The target is a bulb-type lectin domain-containing protein from Actinomycetes. The site lies across several strands and nearby loops, where hydrophobic and aromatic side chains sit beside acidic ones. The binder is a nanobody of 119 residues.

Target sequence: MFKVHRSMAVAVAAVTLALGGMTAGGAQAAMVAQTEQSATVIQAAPEAQLRGDLILHAEDPANILEQNEAWVSPNGRASLIMQGDGNLVLYCDGEPVWQARDVWPNGYVAVFQSDGNFVVYDIDGNPIWASNTAGQGAYLAVQNDCNVVIYDRNGVPIWHTNTAS

Starting nanobody: QVQLVESGGGLVQAGGSLRLSCAASGSISNALLAGWYRQAPGKQRELVAAIFSRGSTNYADSVKGRFTISRDNAKNTVYLQMNSLKPGDTAVYYCNLKYLEGSDLQAYWGQGTQVTVSS

Predicted complex (target, then binder):
Amino acid sequence: MFKVHRSMAVAVAAVTLALGGMTAGGAQAAMVAQTEQSATVIQAAPEAQLRGDLILHAEDPANILEQNEAWVSPNGRASLIMQGDGNLVLYCDGEPVWQARDVWPNGYVAVFQSDGNFVVYDIDGNPIWASNTAGQGAYLAVQNDCNVVIYDRNGVPIWHTNTAS
Amino acid sequence: QVQLVESGGGLVQAGGSLRLSCAASGSISNALLAGWYRQAPGKQRELVAAIFSRGSTNYADSVKGRFTISRDNAKNTVYLQMNSLKPGDTAVYYCNLKYLEGSDLQAYWGQGTQVTVSS
């Protein structure tokens, strides 16, 4: 299934996802399956003309990444995908570079919450992974350098995927 | 603080159809996740279908192609259309809504509605 979401003035459309999710086959299989996937881009910012990073502010209620959706850096290099196989994976230039530990195969929604925490929930609503930035996180950046970083209100990085390149 | 009331259950012959409704006492627009679960006698409760806030759906393999979940935010109601019913679908069906409240995803459950499929 393909779904394209565009912000005004930005043609950041990423196309479509289909997954070959498996049982407890391990993260390796989940990461490989994503190469033929497309995901709906949800958070394409209008001012993200391939400059600056994609910024999600904790107070924004729309910071939700459902299965088969992606947050994509403005230059297209970084894609953080809540995959249909239940894994949360960051891709850089099409290559998997990070995954949330112990989420696969149970992840259903990832949320950057108003308390500043980044949390993955399973289908029953149990939190199964978190950045542990509650009370401190002010914004989450999906960066053009392929890093994903949570910053506090002073712009200090307090959590990251450590995937800059 | 959301109350859920299921309706639409009943006795139906195999091959028949039923539509379950789950009426919420408050807005469902902000529900991150809505679902239908079922529990047959002597079995554990199982997920039947789920629908996310943006409309993506997930179904148990045993009901794919036969059941359809939907939500009507204007009526604060979640539906389960059940077609081609089989005796194995006999169970109490429960509606569930999950809202992000503060730092937690809070779940609300209905009391259930009986579905009985006779052969």
């Amino acid at each position: 299934m393909f779904k394209v979401h565009r912000s005004m003035a930005v043609a950041v459309a990423a196309v479509t996802l289909a997954l070959g999710g498996m049982t407890a086959g391990g993260a390796q299989a989940a990461m490989v399956a994503q190469t033929e996937q497309s995901a709906t881009v949800i958070q394409a910012a209008p001012e993200a003309q391939l400059r600056g990073d994609l910024i999600l502010h904790a107070e924004d209620p729309a910071n939700i990444l459902e299965q088969n959706e992606a947050w994509v850096s403005p230059n297209g290099r970084a894609s953080l995908i809540m995959q249909g196989d239940g894994n949360l994976v960051l891709y850089c230039d099409g290559e998997p570079v990070w995954q949330a530990r112990d989420v696969w195969p149970n992840g259903y929604v990832a949320v950057f919450q108003s308390d500043g925490n980044f949390v993955v929930y399973d289908i029953d609503g149990n939190p199964i992974w978190a950045s542990n930035t509650a009370g401190q996180g002010a914004y989450l950046a999906v960066q053009n350098d392929c890093n994903v970083v949570i910053y506090d209100r002073n712009g200090v990085p307090i959590w990251h995927t450590n995937t800059a390149s | 603080q959301v109350q859920l009331v299921e309706s639409g259950g009943g006795l139906v012959q195999a091959g028949g159809s039923l539509r379950l409704s789950c009426a919420a006492s408050g807005s469902i627009s902000n529900a991150l996740l809505a679902g239908w679960y079922r529990q047959a006698p002597g079995k554990q409760r199982e997920l039947v279908a789920a629908i996310f806030s943006r409309g993506s759906t997930n179904y148990a393999d045993s009901v794919k192609g036969r059941f359809t979940i939907s939500r009507d935010n204007a009526k604060n109601t979640v539906y389960l259309q059940m077609n081609s019913l089989k005796p194995g679908d006999t169970a109490v069906y429960y509606c569930n809504l999950k809202y992000l409240e503060g730092s937690d995803l809070q779940a609300y459950w209905g009391q259930g509605t009986q579905v009985t499929v006779s052969s």

Residues are numbered sequentially along each chain, not by an antibody scheme. Every structure here, and every gain, loss or tie, is a computational estimate rather than a measurement. Each candidate is made from the best design so far, called the template, and compared with it.

Introducing S53L and D104N into the starting nanobody is predicted to raise binding. In CDR2, Ser53 hydrogen-bonds to the target's Glu66 through both backbone and side chain, and leucine keeps only the backbone bond. In CDR3, Asp104 has no steady contact, while asparagine grazes the target's Tyr121. Shedding a negative charge may suit this acidic site, though the contacts offer no clear explanation. Both changes enter the template.

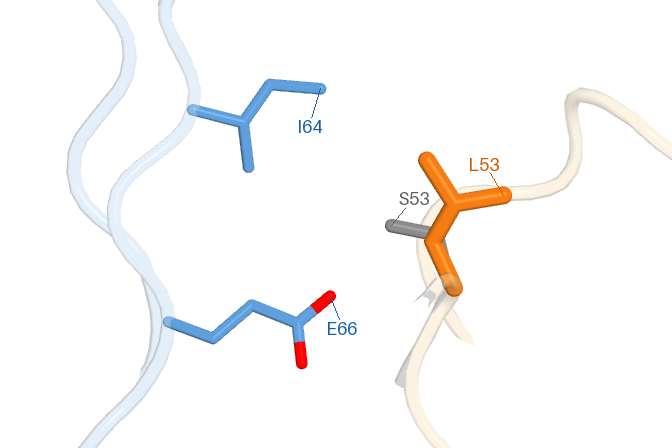
S53L beside the target's Ile64 and Glu66, with the old side chain in gray, the new one in orange and target residues in blue. These views use one predicted model apiece and draw its polar contacts as dashes; the description keeps to bonds found in a majority of the models.

L33I and N58K, applied to this template, yield a much tighter predicted binder. In CDR1, Leu33 rests against the target's Ile123, whereas isoleucine only brushes Asp122, Ile123 and Gly125. In CDR2, Asn58 hardly reaches the target's Tyr108, but the longer lysine lies against Tyr108 and Ile123 and hydrogen-bonds to Gln67. Lysine makes the more visible difference, yet this candidate cannot divide the credit. Both changes carry forward.

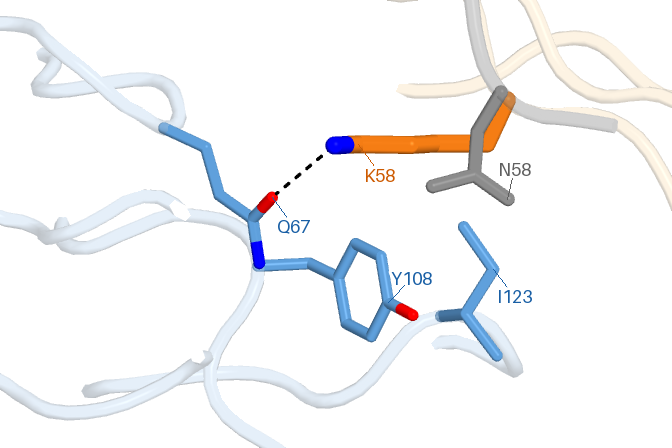
N58K with the target's Gln67, Tyr108 and Ile123.

Swapping in L32F and F52D is expected to leave the nanobody a far weaker binder. In the template, CDR1's Leu32 contacts the target's Ile64 and Val109, and CDR2's Phe52 sits against Glu66, Tyr108 and Ile123. The candidate cannot be placed reliably, so its contacts are unknown. Replacing an aromatic ring with a carboxylate beside Glu66 plausibly costs packing and adds repulsion, and the bulkier residue at 32 may also fit poorly. The template stands.

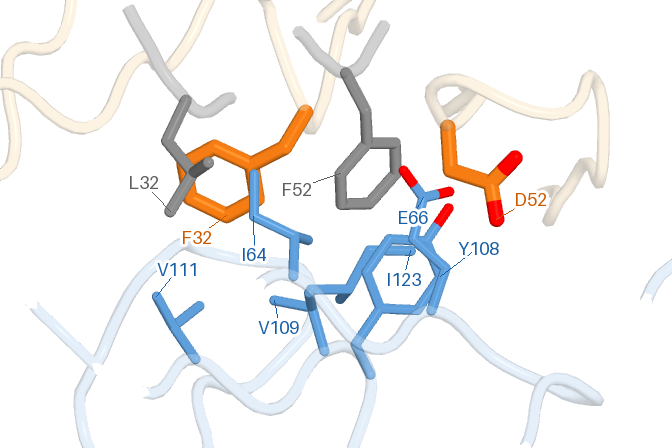
F52D and L32F with the target's Ile64, Glu66, Tyr108, Val109, Val111 and Ile123.

Introducing R54Y, K58L and G102A sharply lowers predicted binding. CDR2's Arg54 forms a salt bridge with the target's Glu69 and a hydrogen bond to the backbone of Ile64. Tyrosine loses both, although it lies against Ile64 and Glu66 and keeps the backbone bond to Glu66. Leu58 preserves lysine's packing but not its bond to Gln67. In CDR3, Ala102 gains backbone hydrogen bonds to the target's Gln113 and Asp115, which glycine only grazes. The loss of two positive charges may outweigh those gains, and the candidate is dropped.

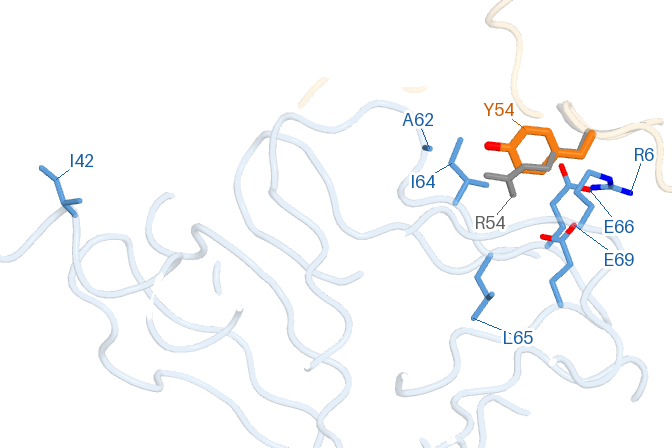
R54Y among target residues including Ile64, Glu66 and Glu69.

K58N and N104D, applied together, yield a binder predicted to be about equivalent to the template. Both restore starting residues. Asn58 still packs against the target's Tyr108 and Ile123 without the bond to Gln67, and Asp104 gives up the faint touch on Tyr121. Unless the two effects cancel, neither Lys58 nor Asn104 is essential, which points indirectly to L33I and S53L as sources of the earlier gains. The template keeps Lys58 and Asn104.

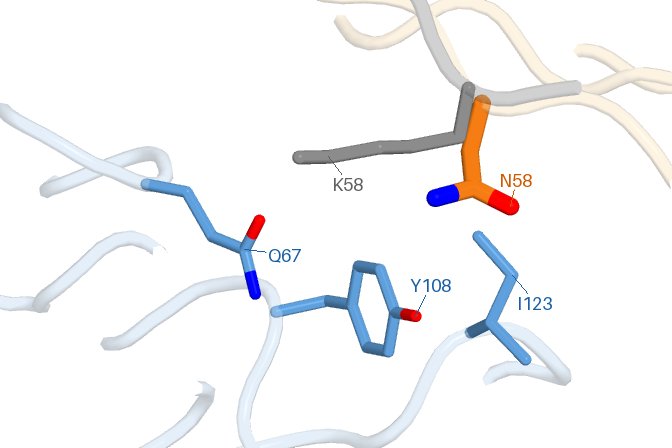
K58N with the target's Gln67, Tyr108 and Ile123.

Swapping in N30G and S103G should, by the prediction, make a stronger binder. Position 30 in CDR1 has no steady contact before or after. In CDR3, Ser103 skims the target's Gln113, Asp115 and Tyr121, while glycine makes a backbone hydrogen bond to Gln113. Glycine's conformational freedom may let the loop settle closer, though N30G could contribute too. The binder's Leu32 loses its packing against the target's Val109. Both glycines join the template.

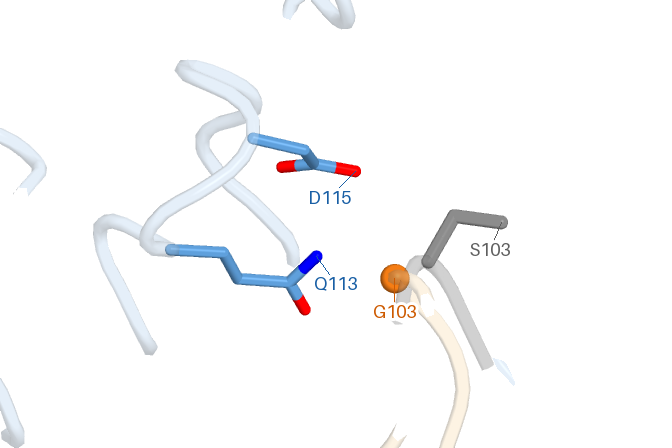
S103G next to the target's Gln113 and Asp115.

Introducing L53I, R54I and S56A, all in CDR2, is predicted to cut binding heavily. In the template, all three positions hydrogen-bond to the target's Glu66, with Leu53 and Arg54 using their backbones, and Arg54 also pairs with Glu69. No trustworthy pose emerges for the candidate. Isoleucine cannot form a salt bridge and alanine lacks serine's hydroxyl, so the loop probably loses much of its polar grip. None of the three is kept.

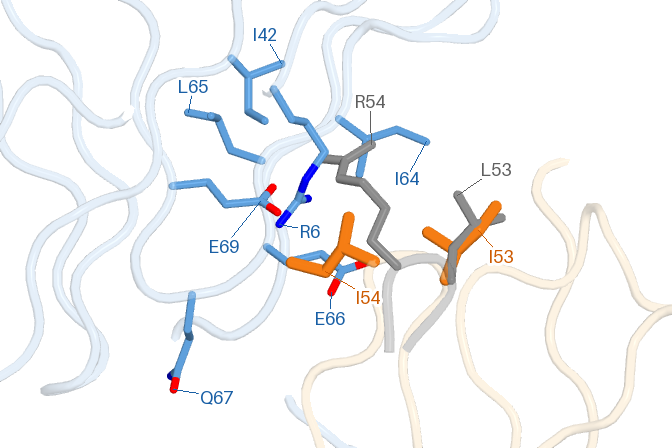
R54I and L53I laid onto the template's pose, near target residues including Ile64, Glu66 and Glu69.

A31V, Y99K and A107P, applied to the template, yield a tighter binder in the model. Position 31 is in CDR1 and the other two are in CDR3, and none touches the target steadily before or after. The binder's Ile33 does gain packing against the target's Val109. Proline might stiffen CDR3 and lysine might complement the site's charge, but the contacts leave the cause open. All three carry forward.

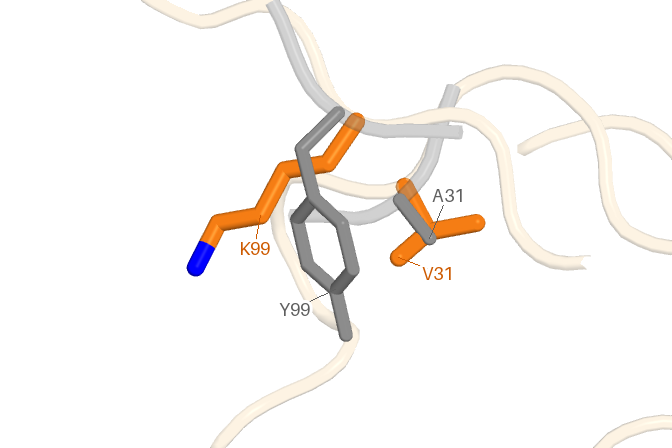
A31V and Y99K, with no target residue close enough to be drawn.

Swapping in L53F, G103V and L105R leaves a weaker predicted binder. Phe53 keeps the backbone bond to the target's Glu66 and adds packing on Ile64. Val103, however, loses glycine's bond to Gln113. CDR3's Leu105 lies against the target's Tyr121 and Gly125, while arginine merely brushes Gly125. Other contacts shift in both directions, but the loosened CDR3 seems the likeliest cost. The template is unchanged.

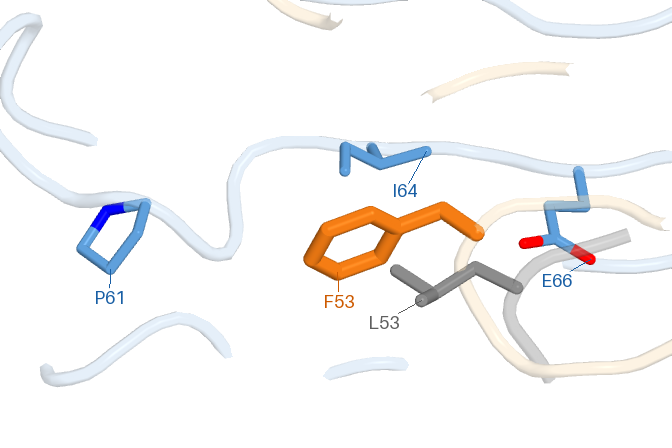
L53F with the target's Pro61, Ile64 and Glu66.

Introducing L32M and L105R is expected to lower binding. Met32 packs against the target's Ile64 and Val111, which leucine only grazes in this template. Arg105 this time reaches the target's Tyr121 and Pro127 but leaves Gly125, and the binder's Ile33 comes off the target's Val109. A long, charged side chain may be a poor substitute for leucine here, although methionine's part is not separated out. Neither change is kept.

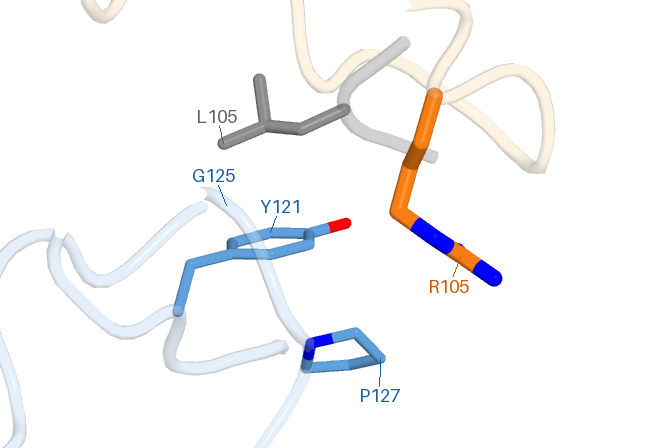
L105R with the target's Tyr121, Gly125 and Pro127.

F52M and K98D, applied together, yield a much looser binder in the prediction. Met52 retains phenylalanine's contacts with the target's Glu66, Tyr108 and Val109 but loses Ile123. In CDR3, Lys98 rests on the target's Asp124 and Gly125, which aspartate scarcely reaches. Reversing the charge beside Asp124 is probably unfavorable, and a new salt bridge from the binder's Arg54 to Glu66 does not rescue the candidate. The template stays.

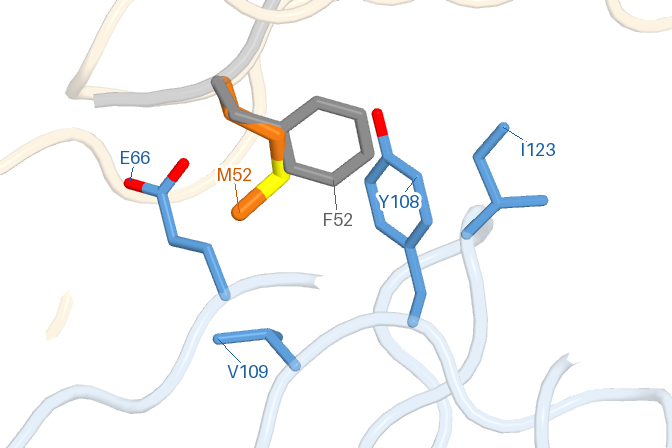
F52M with the target's Glu66, Tyr108, Val109 and Ile123.

Swapping in G103D and L105I is predicted to leave a far weaker binder. Asp103 loses the backbone bond to the target's Gln113 and presses against Asp115, bringing like charges together. Ile105 holds on to the target's Tyr121 but not Gly125. Repulsion is the obvious suspect, though the altered branching at 105 may add to it. Both changes are discarded.

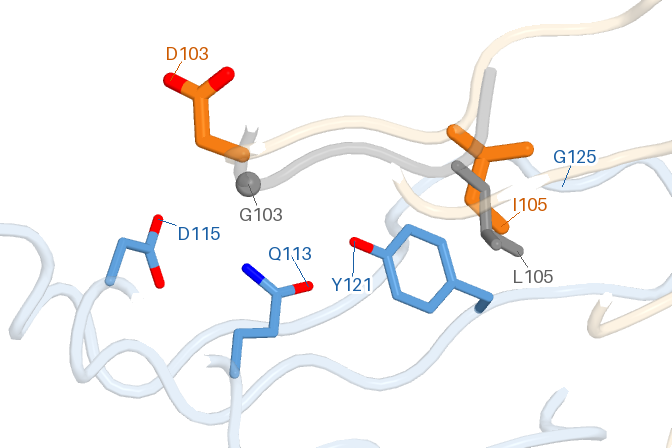
G103D and L105I with the target's Gln113, Asp115, Tyr121 and Gly125.

Introducing F52I, R54H and L105M greatly lowers computed binding. Ile52 and Met105 touch the same target residues as their predecessors. His54 packs against the target's Ile64, Glu66 and Glu69, but trades the Glu69 salt bridge for a hydrogen bond and loses the bond to Ile64's backbone. The binder's Gly103 also lets go of the target's Gln113, while its Ser56 and Thr57 gain backbone bonds. Shorter and mostly neutral, histidine probably cannot stand in for arginine, and unchanged partners at 52 and 105 need not mean an equally snug fit. The template is retained.

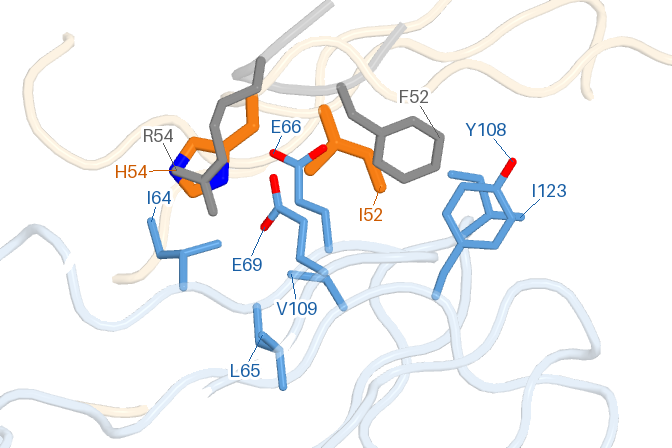
R54H and F52I among target residues including Glu66, Glu69, Tyr108 and Ile123.

K98Y and L105R, applied to the template, yield a far looser predicted binder. Lys98 and Leu105 normally cover the target's Tyr121, Asp124 and Gly125, and without them the model finds no dependable pose. Earlier candidates with Arg105 still settle onto the target, which casts suspicion on the bulky, uncharged Tyr98 or on the combination. Neither change survives.

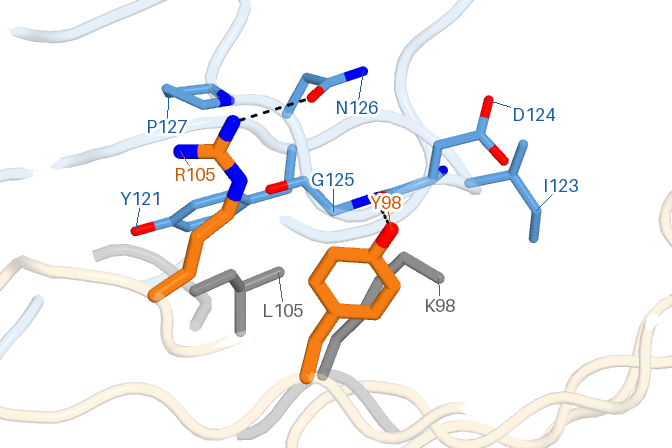
L105R and K98Y near target residues including Tyr121, Asp124 and Gly125.

Swapping in A50M and L105Y is expected to leave a much weaker binder. CDR2's small Ala50 sits against the target's Ile123, and Leu105 against Tyr121 and Gly125. Both replacements are larger, so crowding is plausible, but the predicted placement is too uncertain to show it. The template stays as it is.

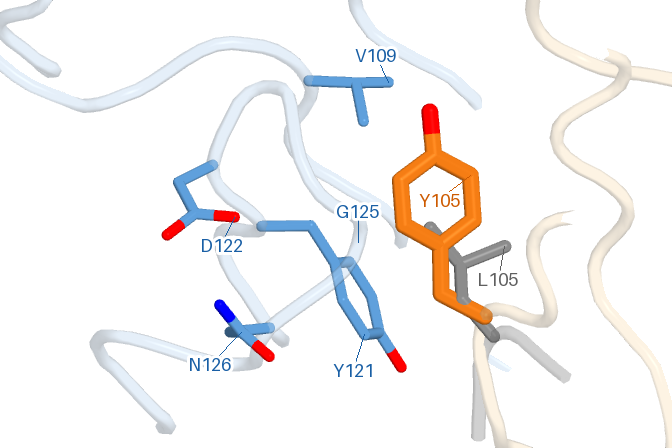
L105Y near target residues including Val109, Tyr121 and Gly125.

The best design overall is therefore the template carrying N30G, A31V, L33I, S53L, N58K, Y99K, S103G, D104N and A107P. It is predicted to bind far better than the start, with a confidently modelled interface.

Final nanobody: QVQLVESGGGLVQAGGSLRLSCAASGSISGVLIAGWYRQAPGKQRELVAAIFLRGSTKYADSVKGRFTISRDNAKNTVYLQMNSLKPGDTAVYYCNLKKLEGGNLQPYWGQGTQVTVSS

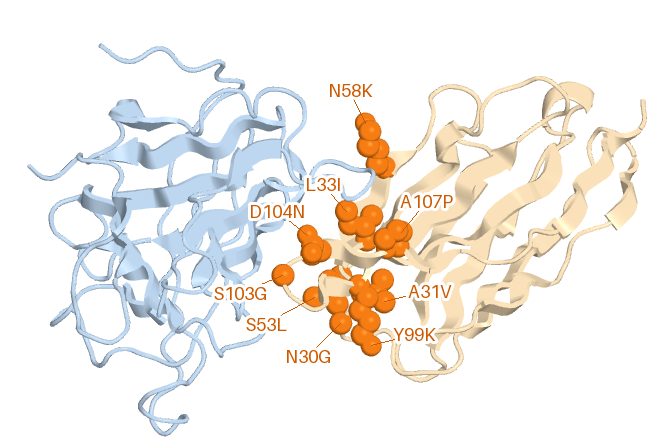
The final complex, with the target in pale blue, the binder in pale orange and side chains that differ from the start as orange spheres.

What the predictions favor against this target is a hydrophobic core with polar anchors around it. The binder's Phe52 covers the target's Tyr108, Val109 and Ile123, and its Ile33, small Ala50 and framework Leu47 also gather around Ile123. The target's acidic Glu66 and Glu69 are met by CDR2, with backbone bonds from positions 53 and 54, a hydrogen bond from Ser56 and a salt bridge from Arg54. Position 58 packs on the target's Tyr108 and appears to accept lysine or asparagine.

On the other side, the predictions favor the binder's Tyr37 and Lys98 at the target's Asp124, Leu100 and a flexible Gly103 at Gln113, and Leu105 against Tyr121 and Gly125. They argue against acidic residues at binder positions 52, 98 and 103, against replacing Arg54 or Leu105, and probably against extra bulk at 50. Because changes always come in groups, these preferences are inferences, best supported where several candidates agree.